Designing a nanobody against YurZ

The target is YurZ, a protein of the alkylhydroperoxidase/carboxymuconolactone decarboxylase family from Pseudomonadota. The site takes in a helix and loop near the middle of its chain, together with its C-terminal end. The binder is a 126-residue nanobody, numbered sequentially rather than by an antibody scheme.

Target sequence: MKVHCKDAIWNRPGLDRRTRSFLNLAMISALNRPHELKLHIRGAINNGLSKKEIQEVFLQVCIYCGVPAAIESFRIAREVFEEIAQNG

Starting nanobody: EVQLVESGGGLVQPGGSLRLSCAASGRTFSLAQMAWFRQAPGQEREFVAGIHLLIEVTLYADSVRGRFTNSRDNSKNTLYLQMNSLRAEDTAVYYCAAGTSRGVRKIRKGGGYDYWGQGTLVTVSS

Co-folded model of the target and the binder:
Amino acid sequence: MKVHCKDAIWNRPGLDRRTRSFLNLAMISALNRPHELKLHIRGAINNGLSKKEIQEVFLQVCIYCGVPAAIESFRIAREVFEEIAQNG
Amino acid sequence: EVQLVESGGGLVQPGGSLRLSCAASGRTFSLAQMAWFRQAPGQEREFVAGIHLLIEVTLYADSVRGRFTNSRDNSKNTLYLQMNSLRAEDTAVYYCAAGTSRGVRKIRKGGGYDYWGQGTLVTVSS
């Protein structure tokens, strides 16, 4: 069986794609995975999350996972927003 | 459904200014992007300026950067394009377009937009 974990999970009922994006942003931020976080911030925007909603996730990370993880996550989000503004 | 109505086109001399408006109505809560495109006779439609509504950034084609300003009013249902220092090559039919989050990866491409206005003609001529 060749099941790609991302495809199998993202298509499951139970949680919509928007909710799964919130969860992924929080987990990847807390795990301090900057390359993965960039990809998932773009994916979250594609799933309809706003800048304000993404920032709220990182504020939640700040409270429960520490200020340094949150600061890094805000910096990475700013980079993504700037890249979108420059190139689309 | 979303309906888009452009206004503000007209005849203007080179160096002049015009302000285009795009009124959006209907189920606008799902919109993630809005943009202006233009099409001159015999040319392909091209991106002019856009707003990524989810992350609140404004994008411009290189040909209009510094001369055109894209903005929205407080209601967030009307998109404006302030066009200054107009040139003959700006002559075109200008279209307002809007799309959902499914199209945000194509914000500079017409395929990223589900809703289109009828267009408003801008002519820059002596």

At the outset, the binder's CDR2 loop lies against the target's Ile45, Gly48, Ser50, Lys51, Phe81, Ile84 and Ala85, while CDR3 reaches the target's Asn46, Gln86 and Gly88. Every mutation is made in the binder, starting from the best design so far. All structures and outcomes here are computed, and none comes from an assay.

1. What does alanine in place of Val104 do to binding strength? Predicted strength increases, and the mutation is kept. Valine at this CDR3 position rests against the target's Asn46, whereas alanine makes no steady contact. Meanwhile the binder's Arg108 gains a backbone hydrogen bond with the target's Gly88, suggesting that a smaller side chain lets the loop settle more comfortably.

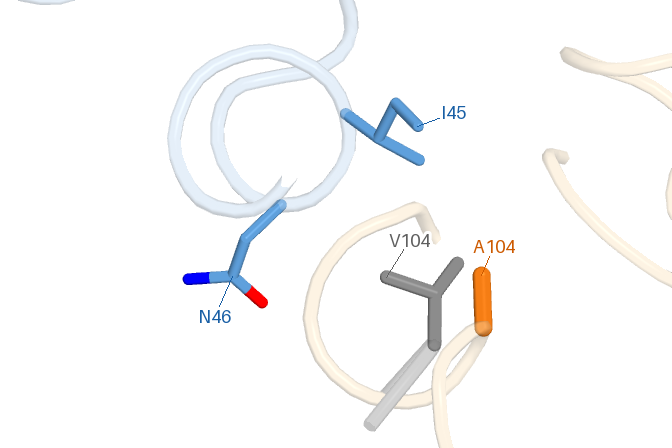
Alanine in place of Val104 beside the target's Ile45 and Asn46, with the old side chain gray, the new one orange and target residues blue. These views use one predicted model apiece and draw its polar contacts as dashes; some don't hold up in repeat predictions, and the text doesn't count them.

2. Is a candidate with aspartate for Glu56, histidine for Ser101, threonine for Arg105 and asparagine for Arg108 an improvement? No, it is a predicted step backward. His101 extends serine's contact to the target's Asn47 and Gly48, and Thr105 settles against the target's Arg42 and Ile84. But Asn108 trades arginine's hydrogen bonds with the target's Gly88 for bonding to Asn87, and the binder's Ile107 leaves Gly88 too. A looser hold on the target's tail may outweigh the gains.

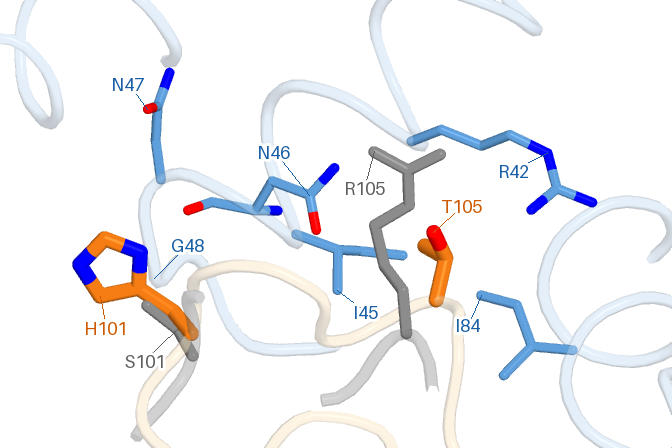
Histidine for Ser101 and threonine for Arg105, near the target's Arg42, Asn46, Asn47, Gly48 and Ile84.

3. Does arginine in place of Glu56 make the association less stable? Yes, it is predicted to be far less stable, with no reliable binding arrangement. This CDR2 glutamate only grazes the target's Lys52, but reversing its charge plausibly turns attraction into repulsion.

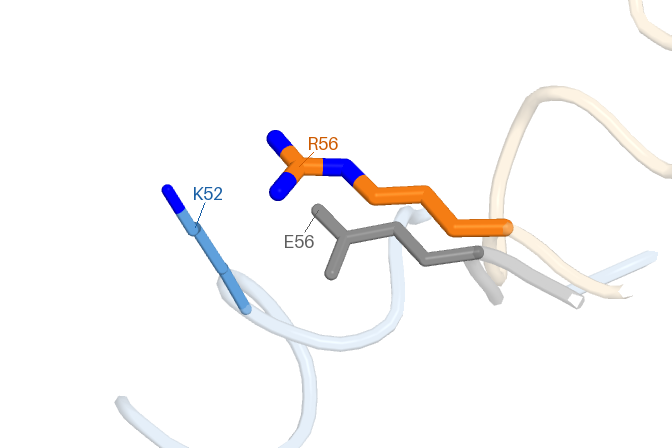
Arginine in place of Glu56, near the target's Lys52.

4. How do glycine for Glu56, isoleucine for Leu59, methionine for Ile107 and tyrosine for Arg108 affect the bound state? It is strongly destabilised in the prediction, and the binder cannot be placed with confidence. The mutations remove the acid near the target's Lys52 and alter residues that rest on the target's Ala85 and Gly88, so no single cause stands out.

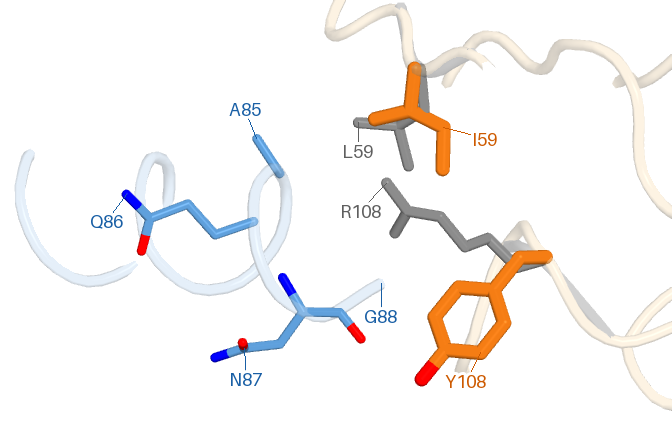
Tyrosine for Arg108 and isoleucine for Leu59, laid onto the earlier pose beside the target's Ala85, Gln86, Asn87 and Gly88.

5. Should serine for Phe29, alanine for Gly99, valine for Ala104 and methionine for Tyr113 go into affinity maturation? No, together they are expected to undermine binding. Only Val104 touches the target, now at Ile84. The binder's Leu54 slips off the target's Leu49 and Ser50, and Ser101 loses its hydrogen bond to the target's Asn46 backbone, though Arg102 picks one up. Bulk at 104 may shift the fit, or the other mutations may reshape the loops.

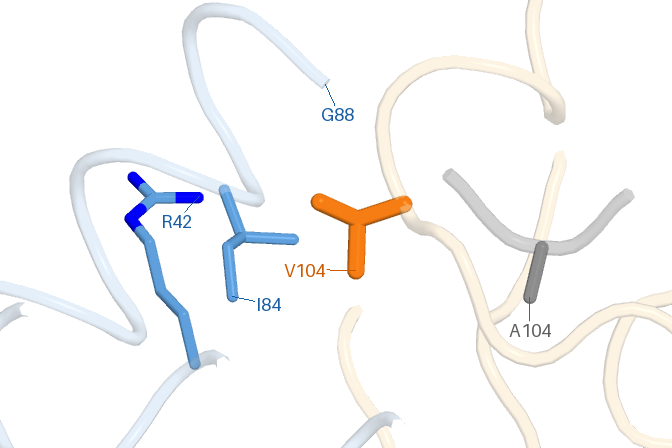
Valine for Ala104 near the target's Arg42, Ile84 and Gly88, with the old binder laid onto the new pose.

6. With isoleucine for Val57 and asparagine for Arg105, is the binder stronger, weaker or unchanged? It is predicted to be much stronger, and both mutations are carried forward. Ile57 rests on the target's Ala85 as valine does. Where Arg105 hardly reaches the target, Asn105 lies against the target's Arg42 and hydrogen-bonds to its backbone and side chain, and to Asn46. The binder's Lys109 also bonds to the target's Asn87 backbone. A short, neutral amide seems well suited to a polar, positively charged patch, although neither mutation is tested alone.

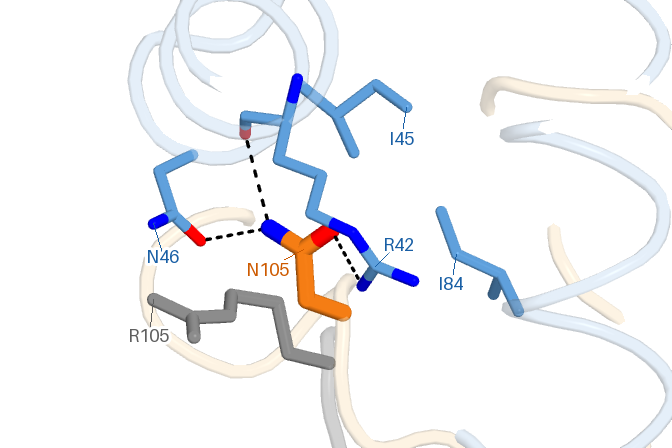
Asparagine for Arg105, among the target's Arg42, Ile45, Asn46 and Ile84.

7. What happens to binding strength with isoleucine in place of Ser30? It decreases in the model. Neither residue at this CDR1 position touches the target steadily, yet the binder's Asn105 stops nestling against the target's Arg42, and Lys109 loses its bond to the target's Asn87. The contacts do not reveal how the effect travels.

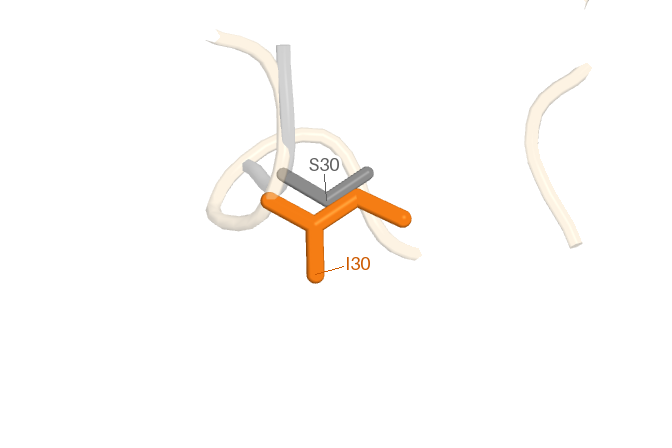
Isoleucine in place of Ser30, with no target residue close enough to draw.

8. Do tyrosine for Arg102 and tryptophan for Ala104 improve on the best design so far? No, they are predicted to set it far back. Tyr102 gives up arginine's hydrogen bond to the target's Asn47, and its like-charge approach to Arg17, to lie along Asn46 to Gly48. Trp104 spreads over the target's Arg42, Ile45, Ile84 and Gly88. However, the binder's Ser101 and Asn105 lose their bonds to the target's backbone, so the rings probably gain surface at the expense of polar pairing.

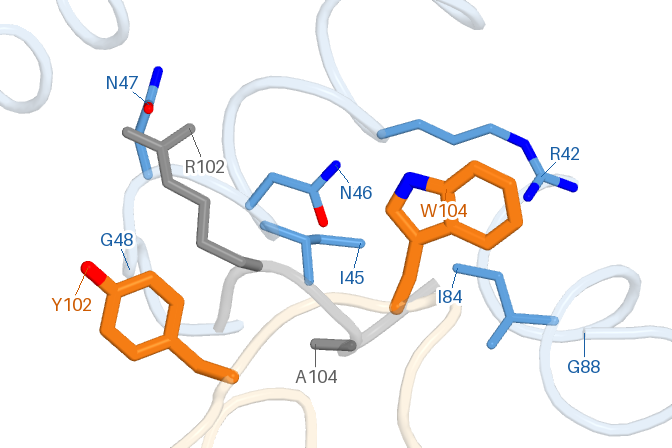
Tryptophan for Ala104 and tyrosine for Arg102, against the target's Arg42, Ile45 to Gly48, Ile84 and Gly88.

9. Do phenylalanine for His52 and isoleucine for Ala104 loosen the association? Yes, the model expects a severe loss of stability and settles on no clear complex. Both original residues sit just at the edge of contact with the target's Ile45 and Ile84. Greasier replacements look like a natural match, but there may be too little room.

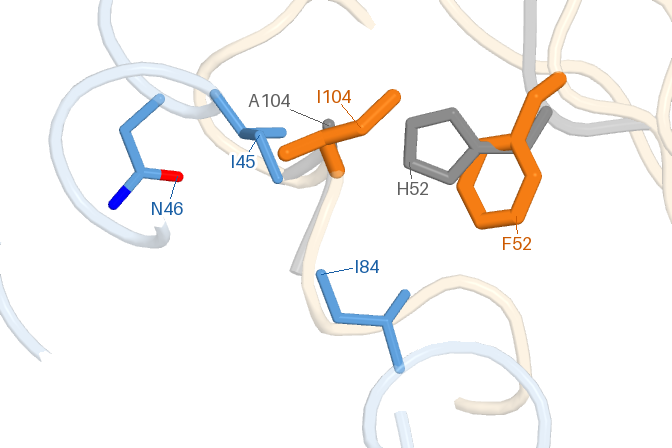
Isoleucine for Ala104 and phenylalanine for His52, laid onto the earlier pose near the target's Ile45, Asn46 and Ile84.

10. How does the bound state fare with threonine for Ile55, tyrosine for Leu59, threonine for Ser101 and tyrosine for Lys106? It is heavily destabilised in the model, leaving the docking uncertain. Ile55 ordinarily sits against the target's Lys51, Phe81 and Ile84, a largely greasy patch that smaller, polar threonine would cover poorly. That is one possible cause, since the contacts with the target's Ala85 and Asn46 are also at stake.

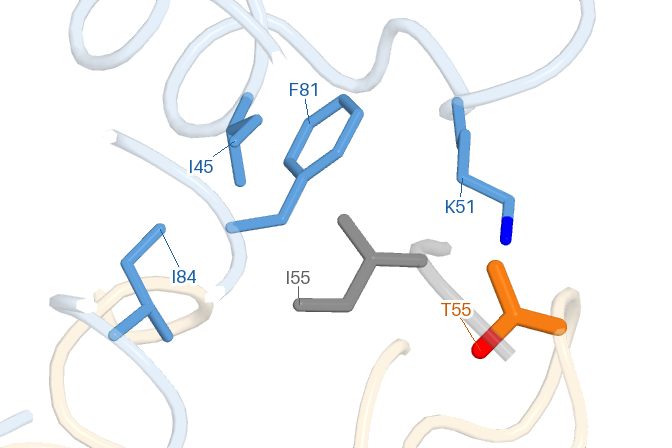
Threonine for Ile55, laid onto the earlier pose among the target's Ile45, Lys51, Phe81 and Ile84.

11. Are isoleucine for Leu31, proline for Ser101, valine for Ile107 and glutamate for Gly111 worth taking forward? No, the set is predicted to weaken binding. Pro101 touches the target's Asn46 and Gly48 but cannot donate serine's hydrogen bond, which may be the cost. Val107 stays on the target's Ile84 and adds a backbone bond with Gly88, while the binder's Lys109 lets go of the target's Asn87. Positions 31 and 111 remain out of contact.

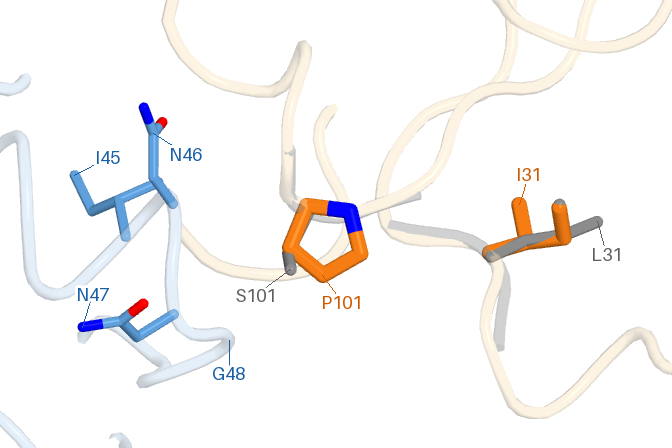
Proline for Ser101 and isoleucine for Leu31, with the target's Ile45, Asn46, Asn47 and Gly48.

12. Where does alanine in place of Asp114 belong: stronger, weaker or no change? Essentially no change is predicted, and aspartate stays. Neither side chain at this CDR3 position makes steady contact with the target, so the charge seems to matter little.

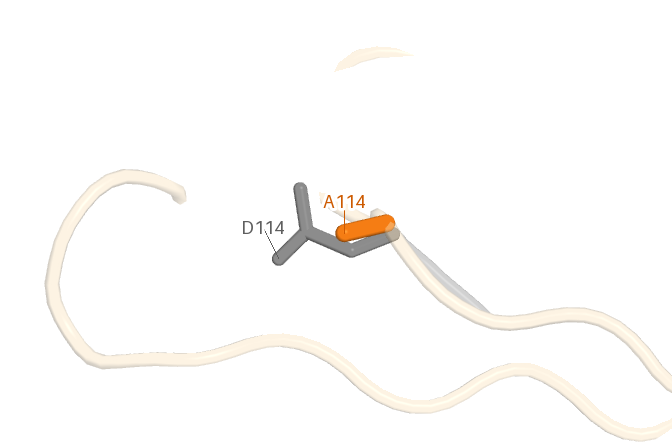
Alanine in place of Asp114, with no target residue near enough to show.

13. How does binding strength respond to phenylalanine for Leu54, valine for Leu59, leucine for Ser101 and glutamine for Gly103? Predicted strength falls sharply, and no convincing complex emerges. Leu54 normally fits against the target's Ile45, Gly48 and Ser50 while pairing backbones with Lys51. A ring could disturb that fit, but the candidate also loses the hydroxyl at 101 and glycine's flexibility at 103.

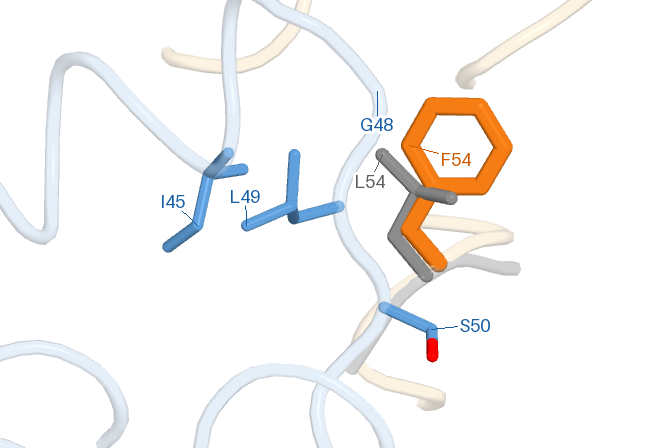
Phenylalanine for Leu54, beside the target's Ile45, Gly48, Leu49 and Ser50.

14. Is a candidate with prolines in place of Arg102 and Arg108 an advance? No, it is modelled as a large step backward, with no dependable placement on the target. Arg102 hydrogen-bonds to the target's Asn47, and Arg108 to the backbone of the target's Ala85, Gln86 and Gly88. Proline has no hydrogen-bond donor and restricts the loop's shape, either of which could explain the result.

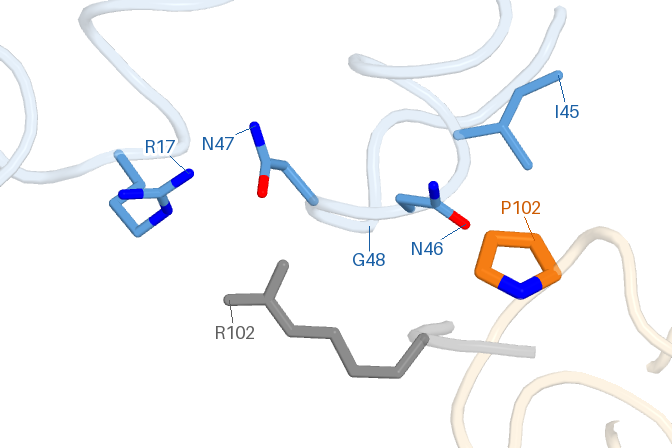
Proline for Arg102, laid onto the earlier pose near the target's Arg17 and Ile45 to Gly48.

15. Do arginine for Ser101 and tyrosine for Asn105 make the association less stable? Yes, much less stable by prediction. Arg101 keeps serine's bond to the target's Asn46 backbone and also reaches Asn47 and Gly48. Tyr105 still bonds to the target's Arg42 backbone and adds contact with Ile84, but lacks asparagine's bonds to the Arg42 and Asn46 side chains. The binder's Lys109 also releases the target's Asn87. Extra contact seems a poor substitute for these polar links.

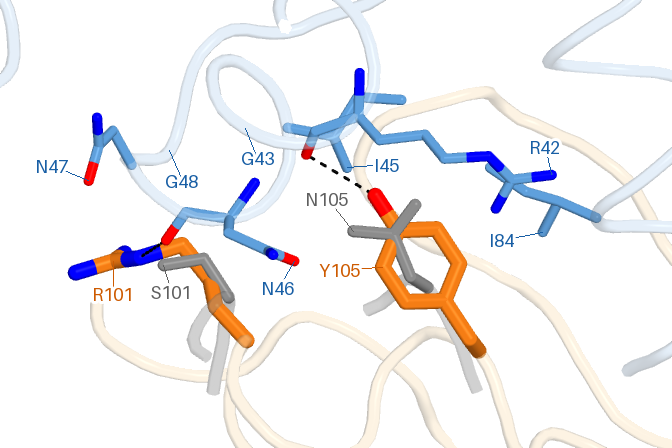
Tyrosine for Asn105 and arginine for Ser101, near the target's Arg42, Gly43, Ile45 to Gly48 and Ile84.

16. What does tyrosine in place of Gly103 do to the bound state? The computed bound state is greatly destabilised. Glycine has no steady contact, while tyrosine leans on the target's Asn46. The binder's Ser101 loses its hold on that same residue, and Asn105 loses its bond to the target's Arg42 backbone. The ring appears to displace its neighbours, or the loop may need glycine to turn.

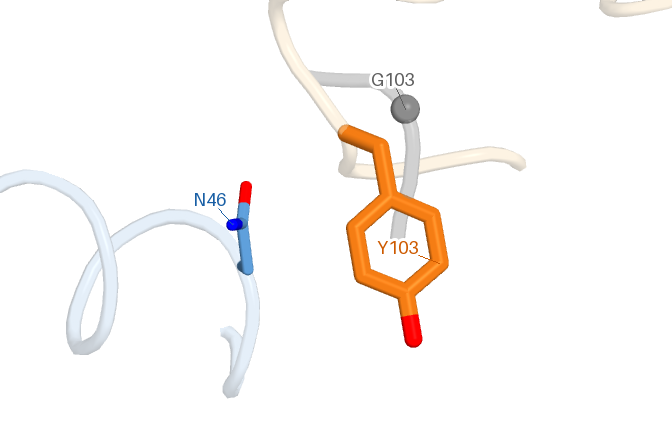
Tyrosine in place of Gly103, beside the target's Asn46.

17. Should methionine for Ile57, isoleucine for Leu59, proline for Gly110 and aspartate for Gly111 be adopted? Yes, they are predicted to boost binding, and all are kept. Long, flexible Met57 reaches the target's Phe81 as well as Ala85, and Ile59 preserves leucine's contact with Ala85. Pro110 and Asp111 stay off the target but might steady CDR3. The binder's Arg108 now also rests on the target's Gln86, while Ile55 leaves the target's Lys51. Fuller hydrophobic coverage is a plausible reason, though the credit cannot be divided.

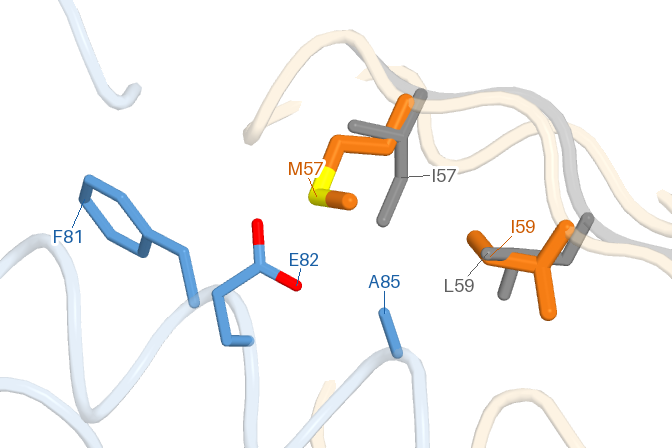
Methionine for Ile57 and isoleucine for Leu59, by the target's Phe81, Glu82 and Ala85.

18. Do valine for Met57, leucine for Ile59, proline for Ala104 and arginine for Asn105 give a stronger, weaker or unchanged binder? A much weaker one, according to the prediction. Val57 no longer reaches the target's Phe81, Leu59 stays on Ala85, and Pro104 only brushes Asn46. Arg105 forfeits asparagine's hydrogen bonds to the target's Arg42 and Asn46, and the binder's Ile107 comes off the target's Ile84. Both loops lose contacts, which probably explains the fall.

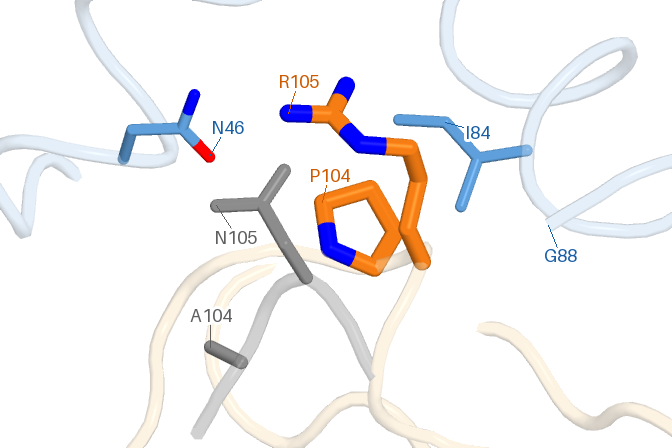
Arginine for Asn105 and proline for Ala104 near the target's Asn46, Ile84 and Gly88, with the old binder laid onto the new pose.

The best design overall is candidate 17, which has a confidently modelled interface and is predicted to bind far better than the starting nanobody. It carries Met57, Ile59, Ala104, Asn105, Pro110 and Asp111.

Final sequence: EVQLVESGGGLVQPGGSLRLSCAASGRTFSLAQMAWFRQAPGQEREFVAGIHLLIEMTIYADSVRGRFTNSRDNSKNTLYLQMNSLRAEDTAVYYCAAGTSRGANKIRKPDGYDYWGQGTLVTVSS

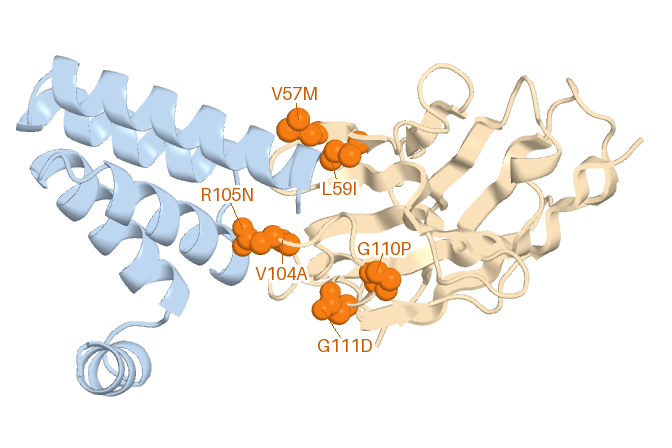
The whole final complex, with the target pale blue, the binder pale orange and side chains that differ from the start as orange spheres.

What does this target want? The predictions favor flexible or branched hydrophobic side chains over its Ile45, Phe81, Ile84 and Ala85, supplied by the binder's Leu54, Ile55, Met57, Ile59 and Ile107. Around the target's Arg42 and Asn46 they favor small hydrogen-bonding residues, serine at binder position 101 and asparagine at 105, with compact Gly103 and Ala104 between them. The target's backbone offers further anchors: Lys51 for the binder's Leu54, and the C-terminal tail for Arg108 and Lys109.

The clearest things to avoid, each tested alone in the model, are arginine at binder position 56 near the target's Lys52, tyrosine at 103, valine at 104 and isoleucine at 30. Evidence from combined mutations also argues against rings at 102, 104 and 105, and against replacing Ser101 or Arg108. Above all, the predictions favor preserving the CDR3 hydrogen bonds over adding bulk that merely touches more of the target.